An arginine stands out from one strand of this target, its positive charge set beside a stretch of phenylalanine, proline and tyrosine rings. The target is a fimbrial outer membrane usher protein from Enterobacteriaceae, possibly a single domain of it, and the binder is a 93-residue minibinder. All structures and binding effects described here come from computation rather than measurement.

Target sequence: MVDFETETSKPFYFLARRADGEPLTFGYEVEDDEGNNVGLVGQGSRVFIRTEKVPVSVKVATDKQQGLFCKITFDKQIDENNVYICR

Starting binder: SARRRFILEIGEDLDDPSVTAVLVDGILDVFLPGNRIRTFRADSVREVLRILRRDLSDEVELSPGYAAADVDLDSDAPPEYFTLSEEDRALLN

The two are predicted to dock like this:
Amino acid sequence: MVDFETETSKPFYFLARRADGEPLTFGYEVEDDEGNNVGLVGQGSRVFIRTEKVPVSVKVATDKQQGLFCKITFDKQIDENNVYICR
Amino acid sequence: SARRRFILEIGEDLDDPSVTAVLVDGILDVFLPGNRIRTFRADSVREVLRILRRDLSDEVELSPGYAAADVDLDSDAPPEYFTLSEEDRALLN
């Protein structure tokens, strides 16, 4: 067991889809506004992140060779019943 | 390096897995049914499997379906998708 008293980041999970309705790609990277990897895409277009707080936005990789991302924006909280759109 | 990333999902329907284990920089988050999350330190796939079996045995059941990806953030290659070896699957039982 690990002592997490000094760890200030928290895990979050949400559903998302691309603007064209296609799912995000399993295993692709999620970045914060500073370009740090903060998570990964799971199956079923689920997105898993670990950040200090609910971010204003994240970017999700859509083409690793071309370095392309789409962006998801949050309004203070993550609604687990919502399907976020990655633009 | 601590830049390796790993995700393992287990479930009968992988579009809605019952368990998702995400390892990032030595921190393992296990997402469980009922919106429960457990967090551990782990440094390898083998350690993740041991935690799932040992510490979460009442909350994790091995299902016929699983998907796993190993991600190298220093590479622009796609993730390495893999199935668990027979030996690694045995760690979950």

That arginine is the target's Arg50, and in the starting model it forms a salt bridge with binder Asp29. Nearby, binder Phe31 lies against the target's Pro11, Tyr13 and Phe48, while binder Ile7 covers the target's Phe26, Leu40 and Phe48. Each candidate carries one binder mutation and is compared with the parent sequence, meaning the best design so far.

The first candidate, L14M, leaves predicted affinity about the same. Binder Leu14 sits in a loop and only grazes the target's Gln43 and Gly44. Methionine, similarly hydrophobic but more flexible, settles against Gln43. The closer contact brings no clear benefit, so leucine stays.

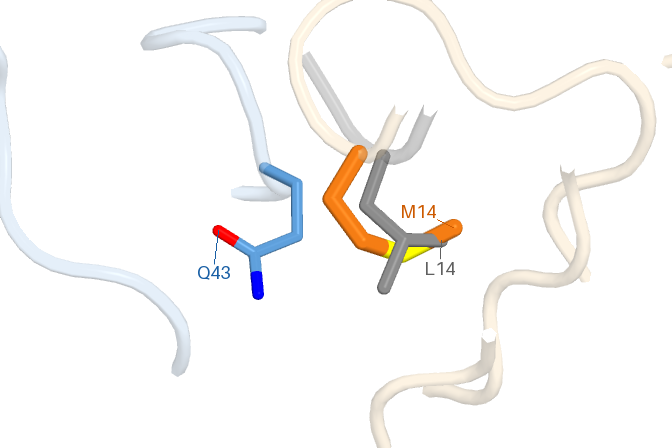
Close-up of L14M near target Gln43, with the old side chain in gray, the new one in orange and the target in blue. The close-ups each come from a single predicted structure, whose polar contacts are dashed; the discussion ignores those that don't recur across predictions.

With D29E, predicted affinity decreases sharply. Asp29, on the binder's third strand, rests against target Pro11 while pairing with Arg50. Glutamate keeps the negative charge and both contacts, but binder Ile27 loses its packing against Arg50. The extra methylene may force the charged pair into a geometry that suits its neighbors less well. The mutation is dropped.

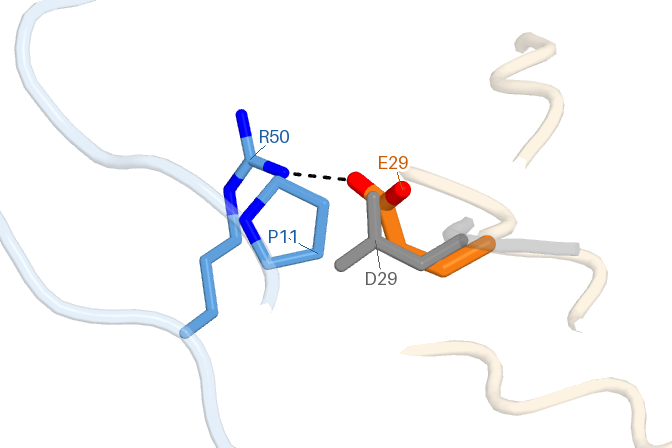
Close-up of D29E with target Pro11 and Arg50.

N35Y makes little difference to predicted affinity. On the binder's fourth strand, Asn35 hydrogen-bonds to target Glu80. Tyrosine gives up that bond and lays its ring against the target's Tyr13 and Glu80. Exchanging a polar contact for a broader surface appears to be an even trade, and the parent sequence stands.

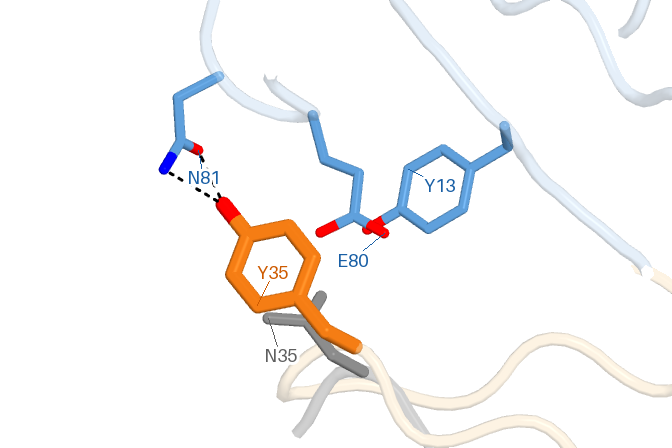
N35Y alongside target Tyr13, Glu80 and Asn81.

Predicted affinity holds steady with D15T. Binder Asp15 is a loop residue at the fringe of target Gly44, and threonine makes similarly faint contact with Gly44 and Arg46. Elsewhere, binder Asn35 gains packing against the target's Tyr13 and Glu80. Neither that shift nor the lost charge seems to count for much here, and aspartate is retained.

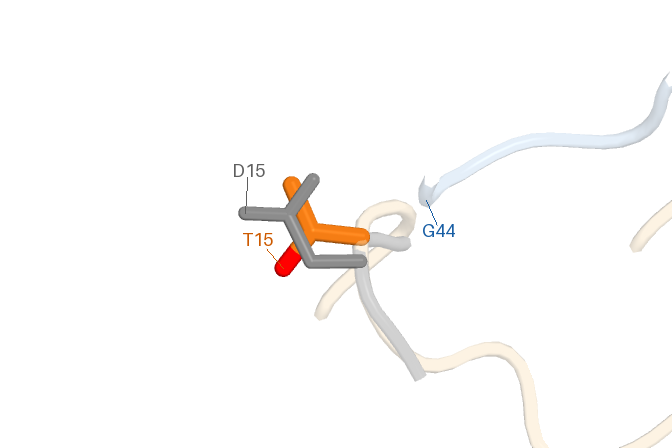
D15T shown with target Gly44.

D29Y brings a large decrease in predicted affinity and is discarded. It replaces the small acid that meets the target's Pro11 and Arg50 with a bulky, neutral ring. The model cannot place this candidate reliably, so its new contacts are unknown. Tyrosine cannot form the salt bridge, however, and it may also crowd the site.

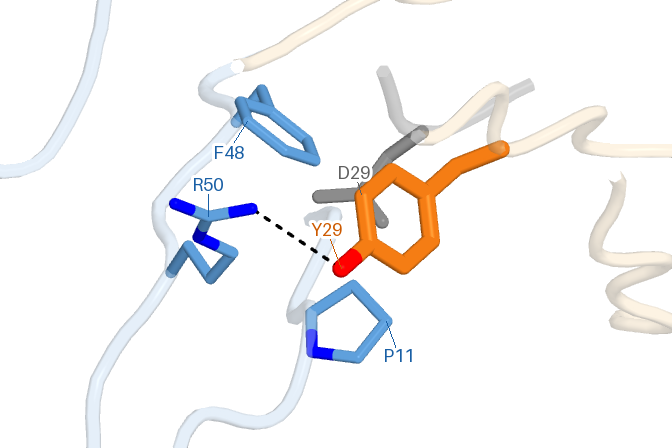
D29Y among target Pro11, Phe48 and Arg50.

For S75A, predicted affinity is essentially unchanged. Ser75 lies in a binder loop that just brushes target Lys64, and alanine does the same. The two side chains differ only by a hydroxyl, which apparently contributes little to the interface. Serine remains.

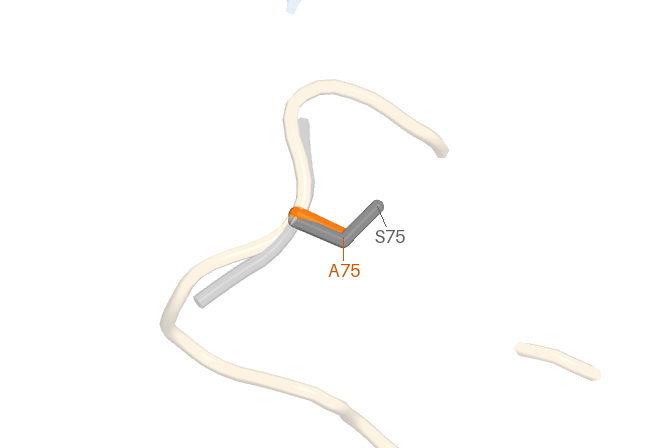
Close-up of S75A, with no target residue near enough to be drawn.

The I27L candidate roughly matches the parent sequence in predicted affinity. Ile27, on the binder's third strand, leans on the target's Glu7 and Arg50, whose side chains offer nonpolar carbon beneath their charged tips. Leucine, the same size but branched differently, keeps only the Arg50 contact. The contact with Glu7 thus looks dispensable, but there is no gain to carry forward.

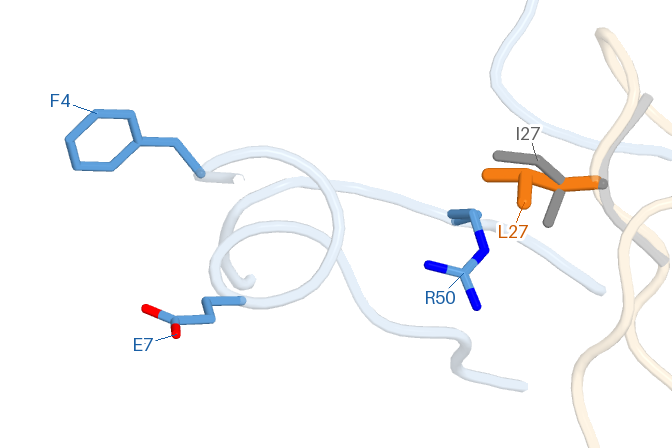
I27L with target Phe4, Glu7 and Arg50.

L73I has no appreciable effect on predicted affinity. From its binder loop, Leu73 lies against the target's Glu29 and Asn37, and isoleucine reaches the same pair. This polar patch seems indifferent to where the hydrophobic side chain branches. The parent sequence keeps leucine.

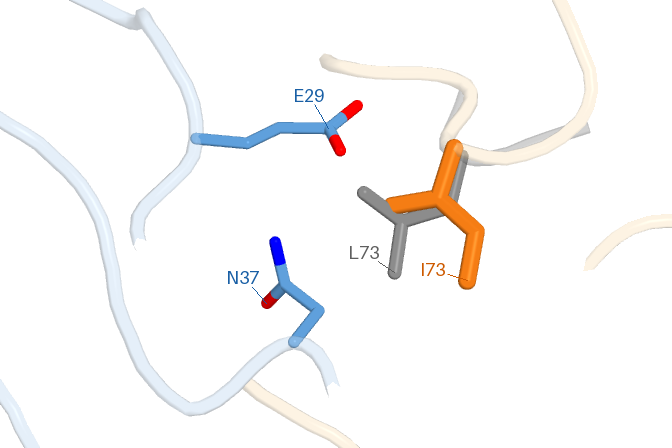
L73I beside target Glu29 and Asn37.

Predicted affinity stays level with A77G. Binder Ala77, another loop residue, hydrogen-bonds to target Lys64 through its backbone, so glycine can preserve the bond without a side chain. Binder Asn35 also picks up packing against target Glu80, to no evident advantage. The mutation is not adopted.

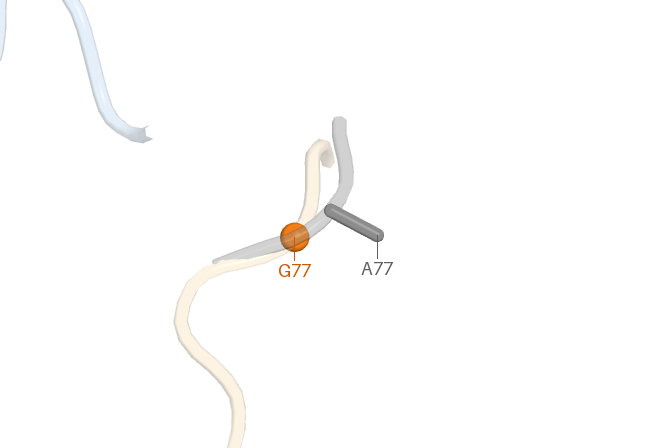
Close-up of A77G, with no target residue within drawing distance.

I7V leaves predicted affinity close to where it was. Ile7 projects from the binder's first strand into the hydrophobic patch formed by target Phe26, Leu40 and Phe48. Valine, one carbon smaller, still meets Phe26 and Leu40 but falls short of Phe48. Binder Arg5 also loses its packing against target Leu40, while the backbone of binder Asp72 gains a hydrogen bond to target Lys64. Either branched hydrophobic residue seems adequate for the patch, and isoleucine stays.

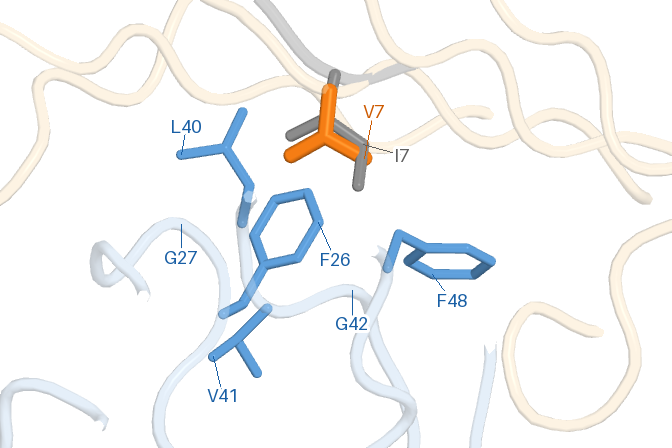
I7V surrounded by target Phe26, Gly27, Leu40, Val41, Gly42 and Phe48.

With N35G, predicted affinity hardly moves. Glycine removes the hydrogen bond from binder Asn35 to target Glu80 and makes no lasting contact in its place. Since a large ring and no side chain at all fare alike, this position probably adds little to the interface. The parent sequence is unchanged.

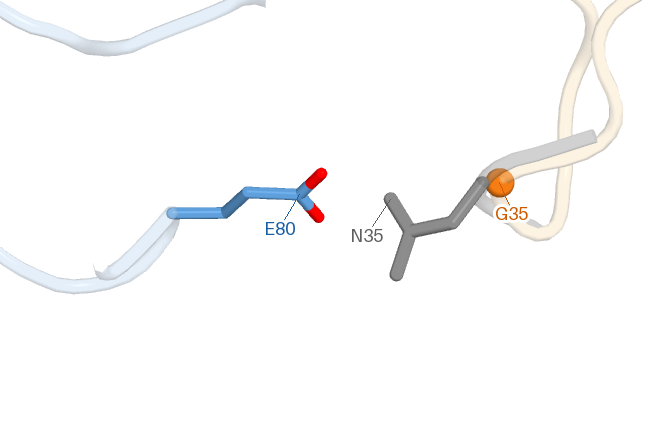
N35G shown with target Glu80.

L14P increases predicted affinity. Where binder Leu14 only skimmed the target's Gln43 and Gly44, proline sits against Gln43, and binder Glu9 gains a further hydrogen bond to that same glutamine. Methionine also reached Gln43 without helping, so that contact alone is an unlikely explanation. Proline's ring restricts the backbone and may hold the loop in a shape that suits this part of the target. This candidate becomes the parent sequence.

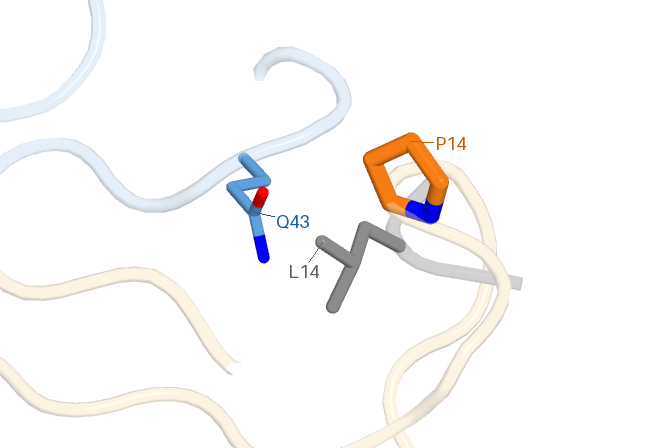
L14P next to target Gln43.

Tried on the new parent sequence, A77G again leaves predicted affinity about the same. The backbone hydrogen bond to target Lys64 is present with either alanine or glycine, which supports the idea that the methyl group matters little. Alanine is kept.

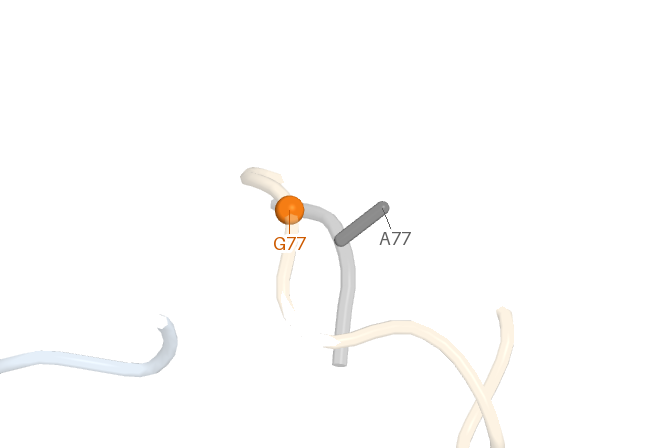
Close-up of A77G, with no target residue close enough to appear.

Predicted affinity decreases steeply with D29V. Valine is close to aspartate in size, but it is branched and nonpolar, with no charge to offer target Arg50. No dependable arrangement of the complex emerges, so the fate of the contact with target Pro11 is unknown. Compactness alone appears insufficient here, and binder Asp29 stays.

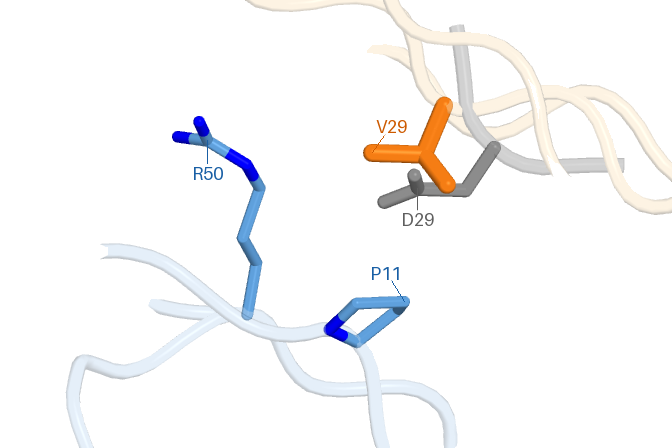
D29V with target Pro11 and Arg50.

E9L produces an increase in predicted affinity. In the parent sequence, Glu9 on the binder's first strand lies against the target's Gly42 and Gln43, hydrogen-bonds to both the backbone and side chain of Gln43, and forms a salt bridge with target Arg46. Leucine gives up those polar bonds and fits against the target's Phe26 and Gln43.

The surrounding contacts shift too. Binder Asp15 now hydrogen-bonds to Gln43 and loses its backbone bond to Arg46, while binder Asp16 takes over the salt bridge with Arg46. Binder Arg3 pairs with target Glu29, and binder Ala67 comes away from Phe26 and Gln43. A plausible reading is that leucine suits the aromatic ring of Phe26, while the loop's aspartates satisfy the polar groups that glutamate leaves behind. E9L joins L14P in the parent sequence.

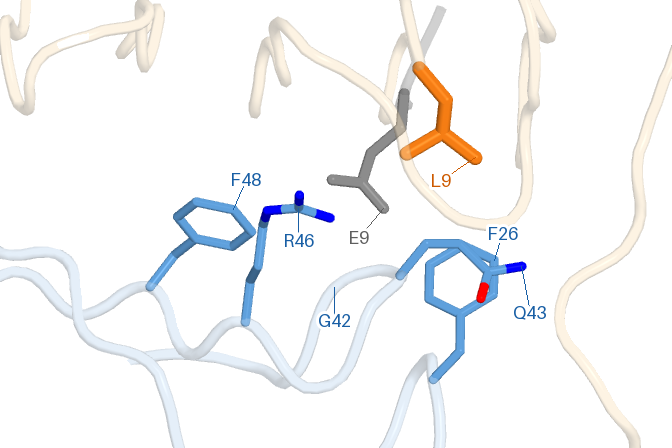
E9L among target Phe26, Gly42, Gln43, Arg46 and Phe48.

When D29E is repeated on this background, predicted affinity decreases greatly. Binder Asp29 still meets the target's Pro11 and Arg50 in the parent sequence, but this time the glutamate version's placement is too uncertain to read contacts from. The same result in two backgrounds suggests that side-chain length matters along with charge. The mutation is set aside.

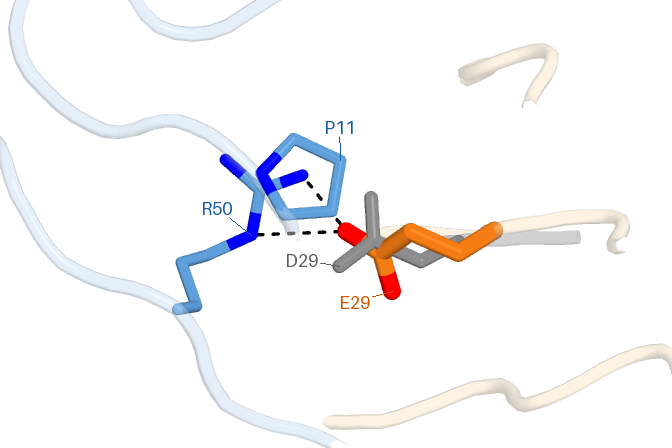
D29E alongside target Pro11 and Arg50.

F40M causes a large decrease in predicted affinity. Phe40, on the binder's fourth strand, has only a glancing contact with target Phe4, and methionine has no persistent contact at all. Farther away, binder Arg3 loses its salt bridge with target Glu29, binder Leu9 leaves target Phe26, and binder Pro17 leaves target Gln43, although binder Pro79 gains contact with target Gly27. The local contacts do not explain so large an effect. The ring may instead support the binder's own fold, and it is retained.

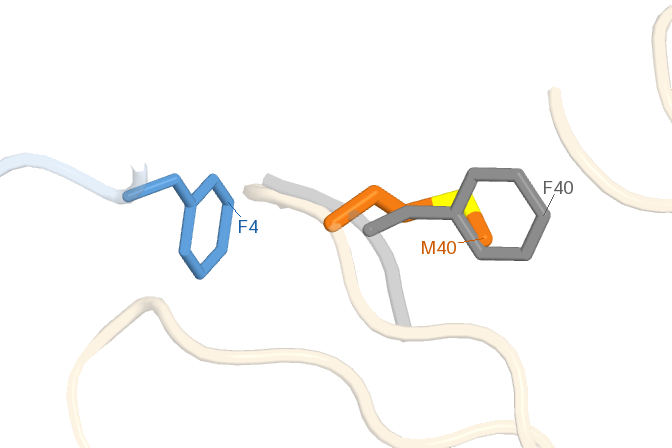
F40M near target Phe4.

With P17V, predicted affinity decreases strongly. Binder Pro17, in a loop, rests against target Gln43 and makes a backbone hydrogen bond to target Arg46, and valine maintains neither. The binder also loses the contacts from its Asp15, Leu9 and Arg3 to the target's Gln43, Phe26 and Glu29, respectively. Proline's rigidity probably helps position the loop and its neighbors, and the parent sequence keeps it.

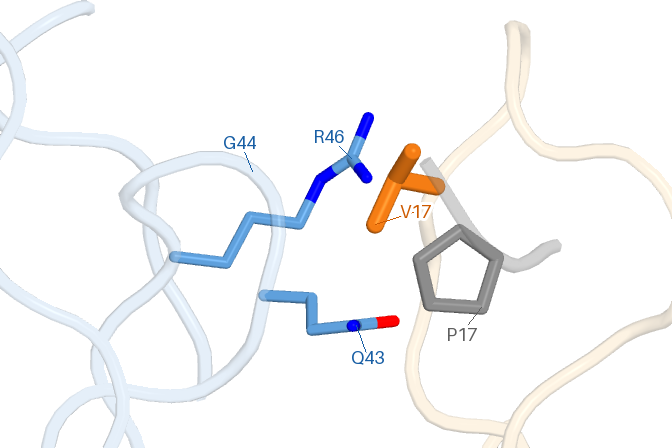
P17V with target Gln43, Gly44 and Arg46.

The best design overall is L14P+E9L, with a large increase in predicted affinity over the start and a confidently modelled interface.

Final binder: SARRRFILLIGEDPDDPSVTAVLVDGILDVFLPGNRIRTFRADSVREVLRILRRDLSDEVELSPGYAAADVDLDSDAPPEYFTLSEEDRALLN

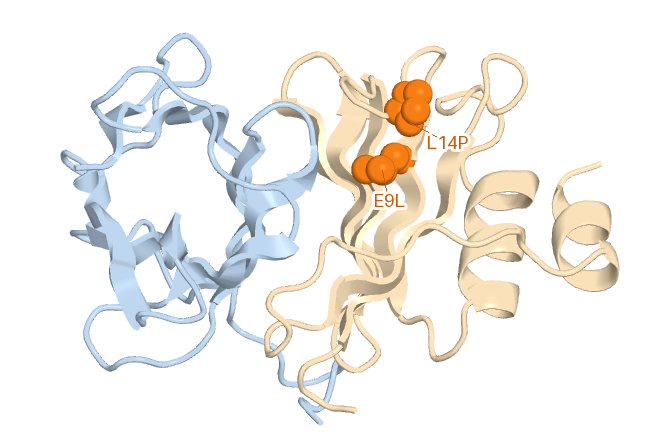
The whole final complex, with the target in pale blue, the binder in pale orange and the side chains changed by L14P+E9L as orange spheres.

Against this target, the predictions favor a short, negatively charged side chain facing Arg50. Binder Asp29 fills that role, and a longer acid, an aromatic ring and a small hydrophobic residue all sharply decrease predicted affinity. Around it in the model, binder Phe31 covers the target's Pro11, Tyr13 and Phe48, binder Thr20 and Val22 meet Phe48, and binder Thr39 hydrogen-bonds to Arg50, though no candidate tests these positions.

At the target's Phe26 and Leu40, the predictions favor aliphatic side chains: isoleucine or valine at binder position 7, and leucine over glutamate at position 9, next to Phe26. Facing the target's Gln43 and Arg46, they favor a binder loop with prolines at positions 14 and 17, in which Asp15 and Asp16 supply polar partners. Binder positions 27, 35, 73, 75 and 77 accept the substitutions tried but gain nothing from them. The changes to avoid, by these predictions, are replacing the binder's Asp29, giving up its Pro17, and assuming that a residue like its Phe40 is free to change because it makes so little contact with the target.